Target, odorant-binding protein 1 from Trichogramma: MKLKVSGSIMFILSIYLLNVQCAKMSLEELKKMVKPISSTCKKKNNVPEDLLLASYSGVFAREKSLMCYYRCLATMLKVMNKQGQFSLDKMFAQVDLLVVEELAPRIKEIAKDCYDSTPKVDDACEYTYDLVVCAYNIDSSLSVLSR

Starting binder, a 126-residue nanobody (VHH): QVQLVESGGGSVQAGGSLRLSCAASGNIHYLQALGWFRQAPGKEREGVAALIIGAGLTYYADSVKGRFTVSLDNAKNTVYLQMNSLKPEDTALYYCAASRGINTEYVFRPSQWDYWGQGTQVTVSA

Predicted starting complex, target first:
């Protein structure tokens, strides 16, 4: 007995696979994707709950636990390597891959502005923290970190 | 590195008003806070007003509450101190300051402030 798959089923499967592979995320979907990553980085760095909650409203304590939490996020999102080097090219590639076209240009503009203007420091936790503060201060409505 | 330049100081009669400006060179968005300190002759430097950039929260010394207002113009990278109902006790050298991070329980602790301007003189005559 031969299994026959109609041309219409193959076409529908092709459209489905393209949509799954090319699916880009809205801001709300990005927030959902980041939550398990955020939970992992909070535990790994022993971030006090009050520091994390304050950060959601723009009060960023300059504490090592919170700074290294942001480094952990950047590493897991593949915009920073294991050696602690931030890459604007990798940030652009991740944004183009993951983010809806309505948001991607603005996010990349902010990333470039912060990359160009934030003093480079040797401590990757401090540098990542400074980049996060910069991005938040430019446009807090695009923050993917929340309760 | 940010550089801070104050302006708007001067002499005024008691009860008058002045507006101080602090222009920040470069991008201020990586900073957490901007603020104003002052130092009168023979006294220690004291905090006057501070603004948490991301949260929009403001803090004031008790001696200036209700008379002074701190604000930020993001487009101009300029922080302002509006000083109303000035008193002779407000006579001081006023400094703009910026911080990469502060503990808000001790907002005006000077060691938390990383960058400082050279100051602008405010003189209030009786």
């Amino acid at each position: 007995m031969k299994l026959k798959v109609s041309g219409s089923i193959m076409f529908i499967l092709s459209i489905y696979l393209l949509n799954v592979q090319c699916a880009k995320m809205s801001l709300e979907e990005l927030k959902k994707m980041v939550k398990p990553i955020s939970s992992t980085c909070k535990k790994k760095n022993n971030v006090p709950e009050d520091l994390l909650l304050a950060s959601y409203s723009g009060v960023f304590a300059r504490e090592k636990s919170l700074m290294c939490y942001y480094r952990c996020l950047a590493t897991m999102l593949k915009v920073m390597n294991k050696q602690g080097q931030f890459s604007l090219d990798k940030m652009f590639a991740q944004v183009d891959l993951l983010v809806v076209e309505e948001l991607a240009p603005r996010i990349k503009e902010i990333a470039k502005d912060c990359y160009d203007s934030t003093p480079k420091v040797d401590d990757a936790c401090e540098y990542t923290y400074d980049l996060v503060v910069c991005a938040y201060n430019i446009d807090s409505s695009l923050s993917v970190l929340s309760r | 590195q940010v550089q801070l330049v104050e302006s708007g100081g001067g002499s005024v009669q008691a009860g008058g008003s002045l507006r101080l400006s602090c222009a920040a060179s470069g991008n201020i968005h990586y900073l957490q806070a901007l603020g104003w300190f002052r130092q009168a002759p023979g006294k220690e430097r004291e905090g006057v007003a501070a603004l948490i950039i991301g949260a929009g929260l403001t803090y004031y010394a008790d001696s200036v509450k209700g008379r002074f207002t701190v604000s930020l113009d993001n487009a101009k990278n300029t922080v302002y101190l509006q000083m109303n109902s000035l008193k002779p006790e407000d006579t001081a050298l006023y400094y703009c300051a910026a911080s990469r991070g502060i503990n808000t329980e001790y907002v005006f602790r000077p060691s938390q402030w990383d960058y400082w301007g050279q100051g602008t003189q405010v003189t209030v005559s009786a």

The site combines a target loop, Gly58 to Arg62, with helical residues from Tyr129 to Ile138 and a patch around Ser117 and Pro119. Numbering is sequential along each chain and follows no antibody scheme. In the nanobody's first binding loop, CDR1, Asn27 hydrogen-bonds to target Ser117, and His29 rests against target Cys134, Asn137 and Ile138. Backbone groups from CDR1 and CDR2 hydrogen-bond to that same Asn137, while Arg100 of CDR3 reaches target Arg62 and Tyr129. All structures and binding outcomes here are predictions, with no experimental measurements behind them. Each round edits the reference, meaning the best design so far.

Round 1 is Q32V, in CDR1. Once this edit is made, the binder is predicted to grip the target more tightly than the starting design does. Gln32 hydrogen-bonds to target Tyr129 and the Phe60 backbone. Valine gives up those bonds, stays against Phe60 and adds contact with Val133, which suggests that a compact nonpolar group suits this spot. Elsewhere, binder Ile52 meets target Val59 and binder Ile102 pairs its backbone with that of Phe60, while His29 loses its packing against target Asn137 and Arg100 its backbone bond to target Arg62. Q32V is carried forward.

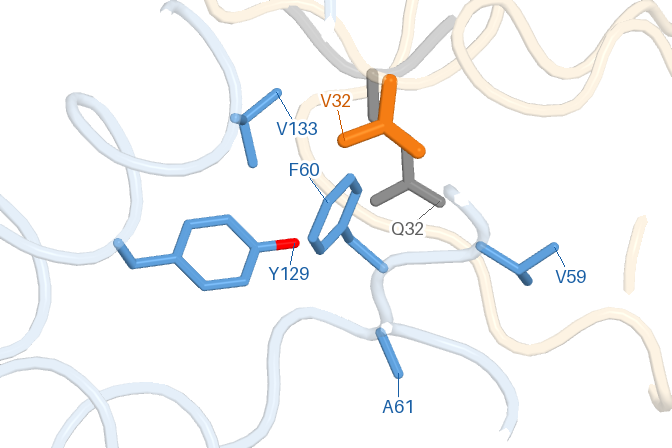
Q32V beside target Val59, Phe60, Tyr129 and Val133, with the old side chain gray, the new one orange and target residues blue. Dashes in these pictures mark polar contacts in a single prediction; the discussion ignores those that don't recur across predictions.

Round 2 is I53S, in CDR2. Carrying it, the binder forms a modelled interaction far weaker than that of the reference. Both side chains only graze target Asn137 here, so the contacts do not explain the drop. Isoleucine's bulk may help hold CDR2 in shape, and Ile53 stays.

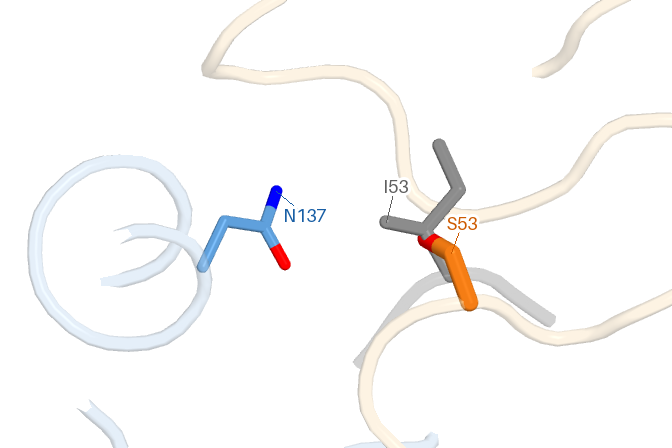
I53S beside target Asn137.

Round 3 is L31F, in CDR1. Its computed interface is likely better than that of the reference. Either residue hydrogen-bonds to target Asn137 through its backbone, and the ring adds no target contact. Nearby, binder His29 regains its packing against Asn137 and the backbone pairing with target Cys134 seen at the start. The larger side chain may therefore act indirectly, by settling the loop. L31F joins the reference.

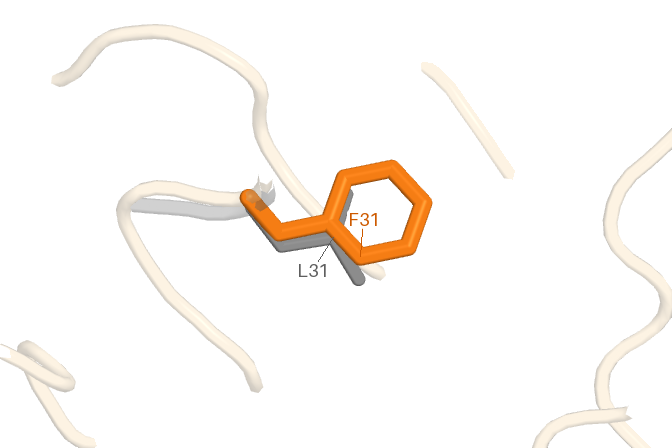
L31F, with no target residue close enough to be drawn.

Round 4 evaluates A55Q, in CDR2, which hurts predicted binding badly. Ala55 only brushes target Ser57, Gly58 and Val59, whereas glutamine lies against Ser57 and Tyr136 and hydrogen-bonds to the latter. However, binder His29 loses its backbone pairing with target Cys134. Fitting the longer side chain may disturb CDR1 in this design, at a cost the new contacts do not repay. The edit is set aside.

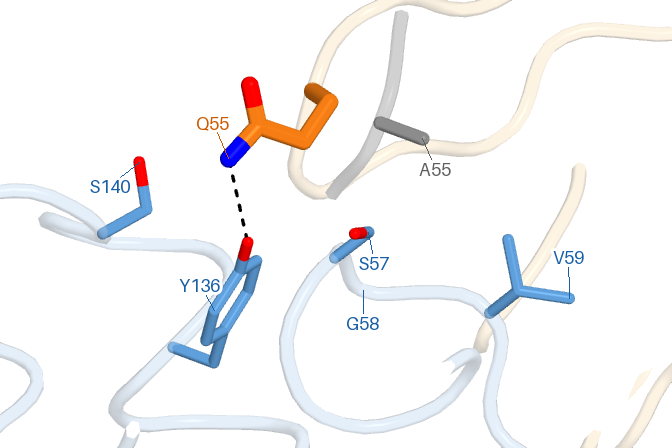
A55Q among target Ser57, Gly58, Val59, Tyr136 and Ser140.

Round 5 is V32N. Modelled in complex with the target, this variant is seemingly a much weaker binder than the reference. Asparagine restores the hydrogen bonds that glutamine made to target Tyr129 and the Phe60 backbone, but surrenders valine's packing against Phe60 and Val133. Binder Ile52 also leaves target Val59, and His29 loses its backbone bond to target Cys134. As in round 1, nonpolar contact appears more valuable here, perhaps because an amide must shed water before it can bond. Val32 stays.

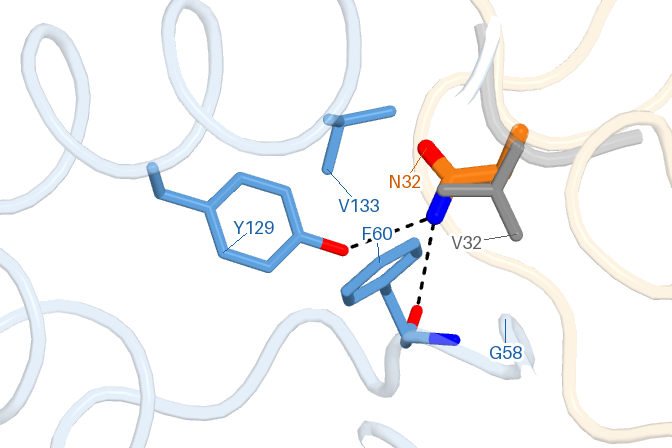
V32N among target Gly58, Phe60, Tyr129 and Val133.

Round 6 is H29Y+A55Q+L57I. Once these edits are made, the binder is expected to hold the target more tightly than the reference does. Tyr29 covers target Cys134, Asn137 and Ile138 as histidine did, keeping the backbone bond to Asn137 but not the one to Cys134. Gln55 again engages target Ser57 and Tyr136, and binder Ile57 only skims target Ser57 and Val59. In CDR3, Ile102 and Thr104 now settle against Val59, while Glu105 comes near the like-charged target Asp50.

A55Q fares poorly alone, so its effect may depend on its neighbours, or the other edits may outweigh its cost. No single edit can be credited, and all three enter the reference.

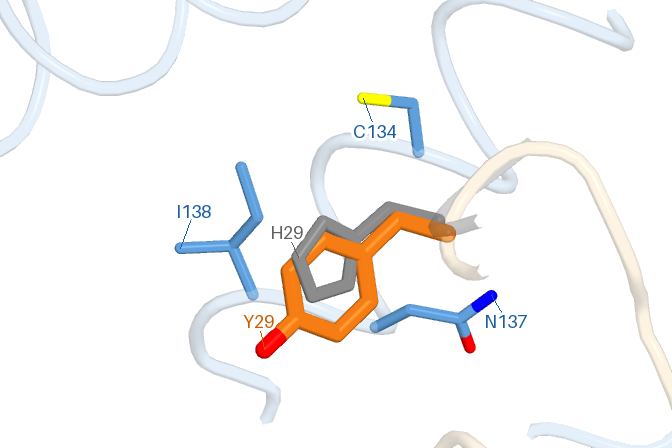
H29Y beside target Cys134, Asn137 and Ile138.

Round 7 is N103L, in CDR3. With this edit, the predicted interaction is far weaker than that of the reference. Asn103 has only glancing contact with target Leu51 and Ala61. The leucine variant cannot be placed reliably on the target, so no new contacts are available to explain the loss. Asn103 stays.

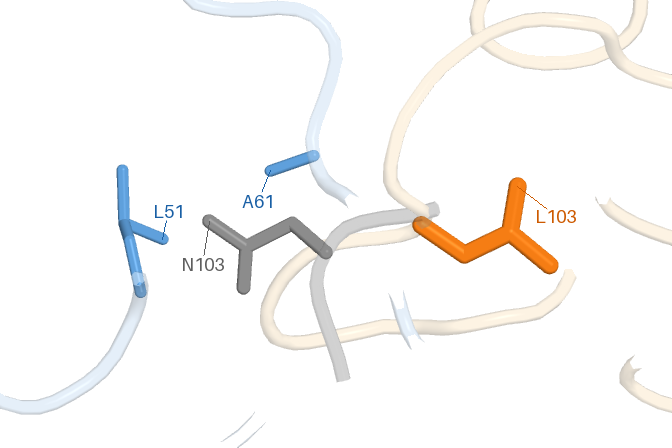
N103L laid onto the reference pose, near target Leu51 and Ala61.

Round 8 is Y30R, in CDR1. The modelled interface is likely about as good as that of the reference. Arginine leans on target Pro119 just as tyrosine does, presumably through the nonpolar stretch of its side chain, so an aromatic ring seems unnecessary. The reference keeps Tyr30.

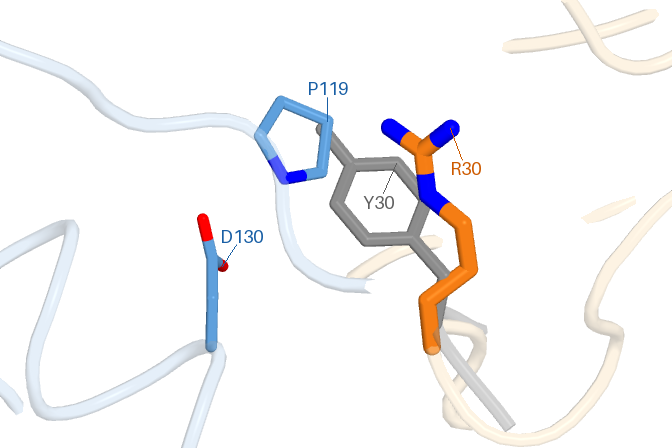
Y30R beside target Pro119 and Asp130.

Round 9 evaluates Y30W, which neither helps nor hurts predicted binding. Tryptophan keeps the contact with target Pro119 and extends to Asp130. The extra reach seems worth little, perhaps because a charged carboxylate is a poor partner for a largely nonpolar ring. The edit is not kept.

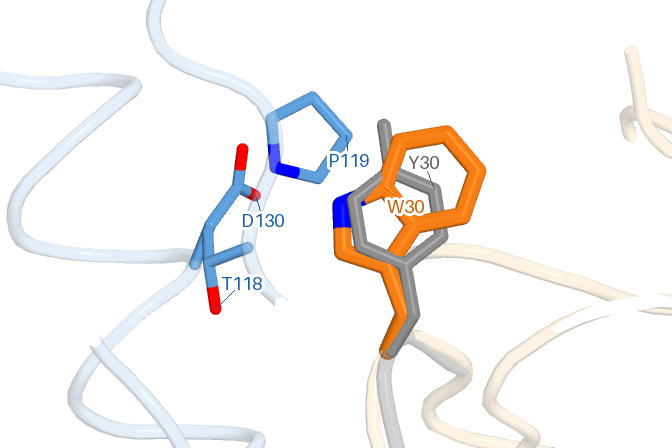
Y30W beside target Thr118, Pro119 and Asp130.

Round 10 is Y29A. In the modelled complex, this variant appears to be a weaker binder than the reference. Alanine retains the backbone bond to target Asn137 but loses the ring's packing across Cys134, Asn137 and Ile138. Binder Arg100 also loses the salt bridge it makes to target Asp130 in the reference, and binder Asn27 shifts its hydrogen bond to the backbone of target Ser117. A large side chain at position 29 probably both covers the helix and steadies the surrounding contacts. Tyr29 stays.

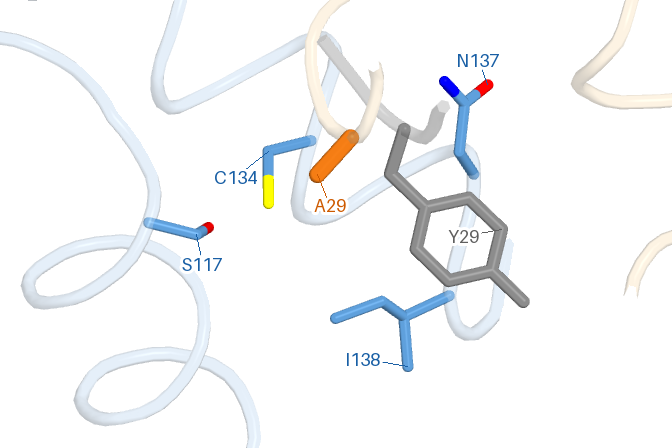
Y29A among target Ser117, Cys134, Asn137 and Ile138.

Round 11 is N103I. Once it is made, the binder is predicted to grip about as tightly as the reference does. Isoleucine picks up contact with target Glu63, while binder Thr104 comes away from target Val59, possibly an even trade. Since isoleucine is tolerated, hydrophobicity alone cannot account for the leucine result in round 7, and side-chain shape may matter. The reference is unchanged.

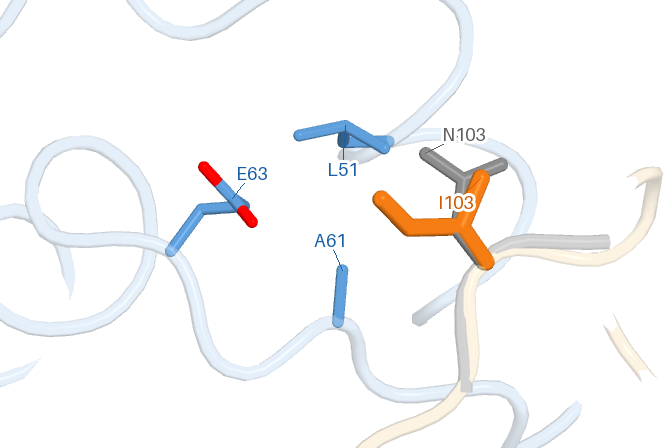
N103I near target Leu51, Ala61 and Glu63.

Round 12 is I28N+Y29I+R100Y. Carrying these edits, the binder has a far weaker computed interaction than the reference, and no dependable structure of the complex emerges. In the reference, binder Ile28 hardly reaches target Asn137, but Tyr29 covers the helix and Arg100 pairs with target Asp130 while lying against the like-charged Arg62. Removing both the ring at 29 and the charge at 100 is a plausible cause, though the edits cannot be separated. None is kept.

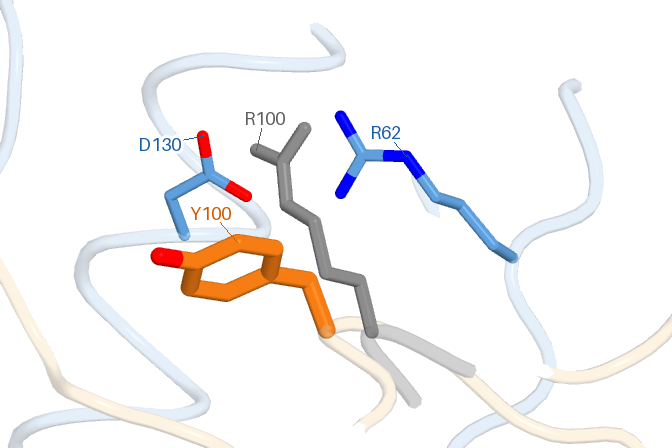
R100Y laid onto the reference pose, near target Arg62 and Asp130.

Round 13 is F31L+Q55A+E105P. The predicted interface is likely worse than that of the reference. Leu31 keeps the backbone bond to target Asn137, but Ala55 gives up glutamine's close contact with target Ser57 and Tyr136, including the hydrogen bond. Pro105 removes the like-charge approach to target Asp50 and makes no lasting contact itself. Binder Thr104 leaves target Val59, while Tyr29 gains a backbone bond to target Cys134. The result agrees with the preference for Phe31 in round 3, although losing Gln55 or constraining CDR3 with proline could also contribute. The reference stands.

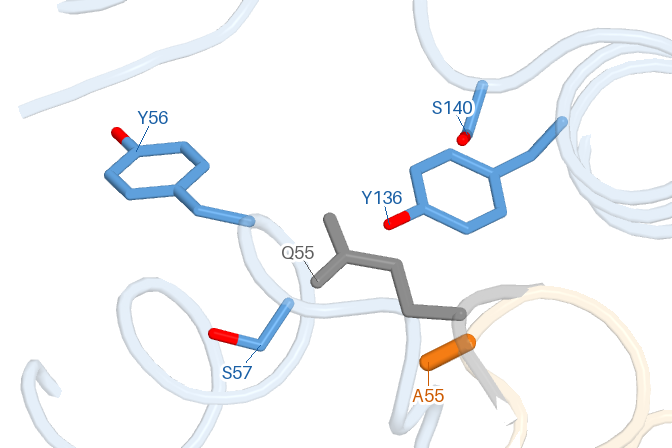
Q55A among target Tyr56, Ser57, Tyr136 and Ser140.

Round 14 evaluates Y29D+Y30R+I53F, which sharply reduces predicted binding. The variant's placement is too uncertain for its contacts to be read. Y30R alone is neutral, so suspicion falls on the other edits or on the combination. Aspartate puts a short, charged group where a ring covered target Cys134 and Ile138, and phenylalanine may crowd the spot where binder Ile53 now rests against target Asn137. The set is dropped.

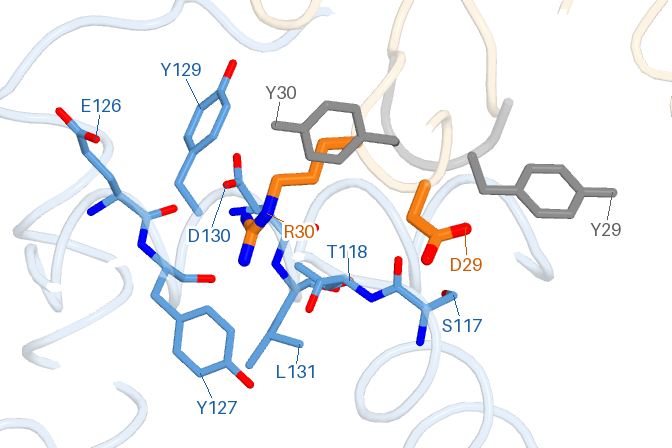
Y29D+Y30R laid onto the reference pose, with target residues including Ser117, Thr118, Tyr129 and Asp130.

Round 15 is E105A. Modelled with the target, the variant seems no different from the reference as a binder. Alanine removes the negative charge near target Asp50 and forms no persistent contact of its own. Any repulsion there is apparently mild, perhaps screened by water. Glu105 stays.

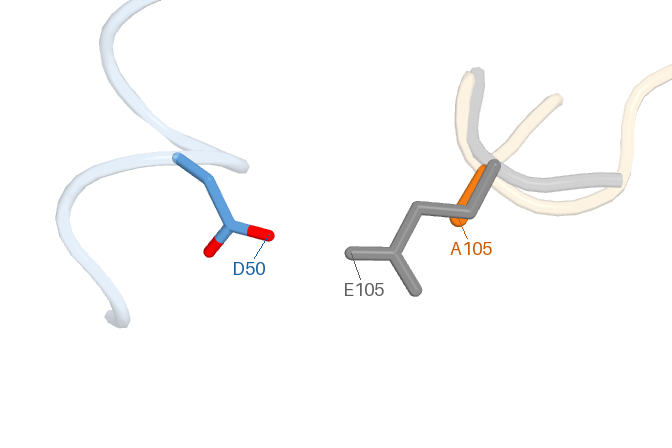
E105A near target Asp50.

Round 16 is Y30V. With valine in place, the binder is expected to hold on about as tightly as the reference does. The shorter side chain leaves target Pro119 and only grazes Thr118 and Val133. Together with the arginine and tryptophan results, this suggests that the Pro119 contact contributes little. Tyr30 is retained.

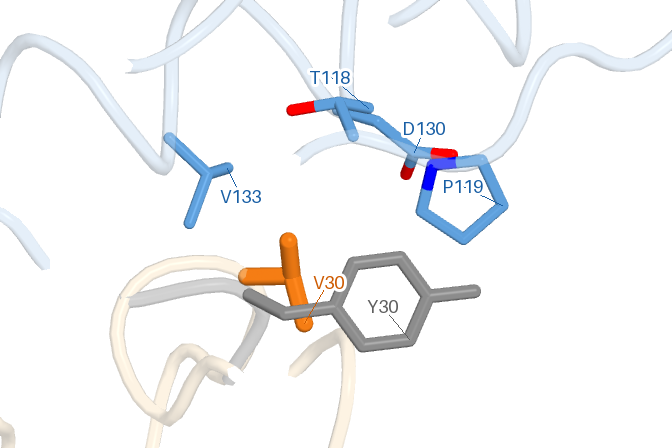
Y30V among target Thr118, Pro119, Asp130 and Val133.

Round 17 is Y59W+G101S+I102L. Carrying this set, the binder forms a predicted interaction far weaker than that of the reference, with no trustworthy bound arrangement. In the reference, binder Tyr59 lightly touches target Val59, and Gly101 skirts target Phe60, Arg62 and Tyr129. Ile102 rests on Val59 and pairs its backbone with Phe60. Adding a side chain at 101 or moving the branch point at 102 could upset that pairing, but no edit is isolated. All are discarded.

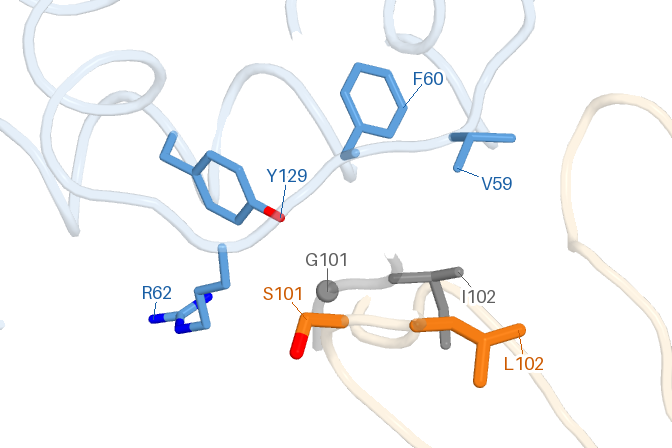
G101S+I102L near target Val59, Phe60, Arg62 and Tyr129.

Round 18 is Y30F+V32I+E105I. Its computed interface is likely much worse than that of the reference. Phe30 still meets target Pro119, Ile32 still meets target Phe60 and Val133, and Ile105 drops the charge near target Asp50 without finding a partner. These contacts do not explain so large a loss. Because positions 30 and 105 tolerate other single edits, overfilling the space at 32 is a reasonable guess, but V32I is not tested alone. The edits are not kept.

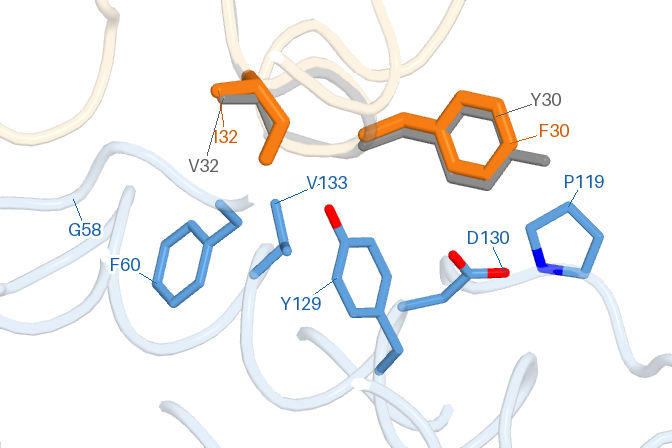
V32I+Y30F with target residues including Phe60, Pro119, Tyr129 and Val133.

The best design overall is the reference from round 6, which carries H29Y+L31F+Q32V+A55Q+L57I. It is predicted to bind far better than the starting nanobody, and its interface is modelled with confidence.

Final binder: QVQLVESGGGSVQAGGSLRLSCAASGNIYYFVALGWFRQAPGKEREGVAALIIGQGITYYADSVKGRFTVSLDNAKNTVYLQMNSLKPEDTALYYCAASRGINTEYVFRPSQWDYWGQGTQVTVSA

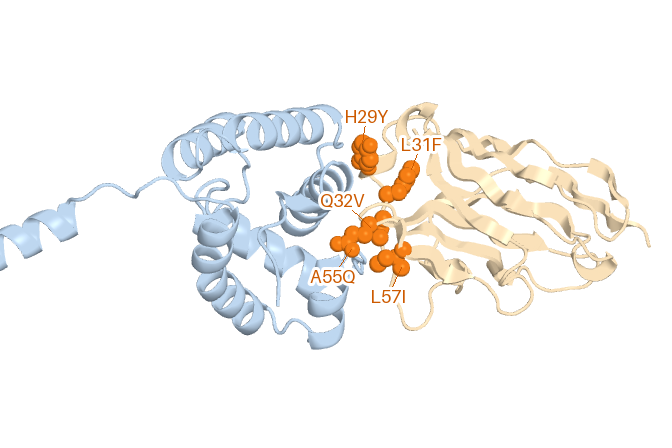
The whole final complex, with the target pale blue, the binder pale orange and the side chains that differ from the start as orange spheres.

The predictions favor a binder that holds both the target helix around Asn137 and the loop around Val59 and Phe60, using backbone hydrogen bonds surrounded by well-fitted side chains. In CDR1, that means an aromatic ring at 29 over target Cys134, Asn137 and Ile138, phenylalanine at 31 as probable loop support, and compact, nonpolar valine at 32 against target Phe60 and Val133. In CDR2, they favor isoleucine over serine at 53, next to the backbone bond from Gly54 to target Asn137. Gln55 can reach target Tyr136, but appears in an improved design only alongside Tyr29 and Ile57.

The favored interface also keeps binder Asn27 bonded to target Ser117, Arg100 paired with target Asp130, and Ile52, Ile102 and Thr104 gathered on target Val59, though none of these is tested by a single edit. Binder positions 30 and 105 accept the single substitutions tried, without predicted gain. The predictions argue against an amide at 32, alanine at 29, serine at 53 and leucine at 103, and more tentatively against extra bulk at 32 or changes across 100 to 102. An added hydrogen bond is not enough to improve modelled binding at this site, so each new contact should be weighed against the packing and backbone bonds it displaces.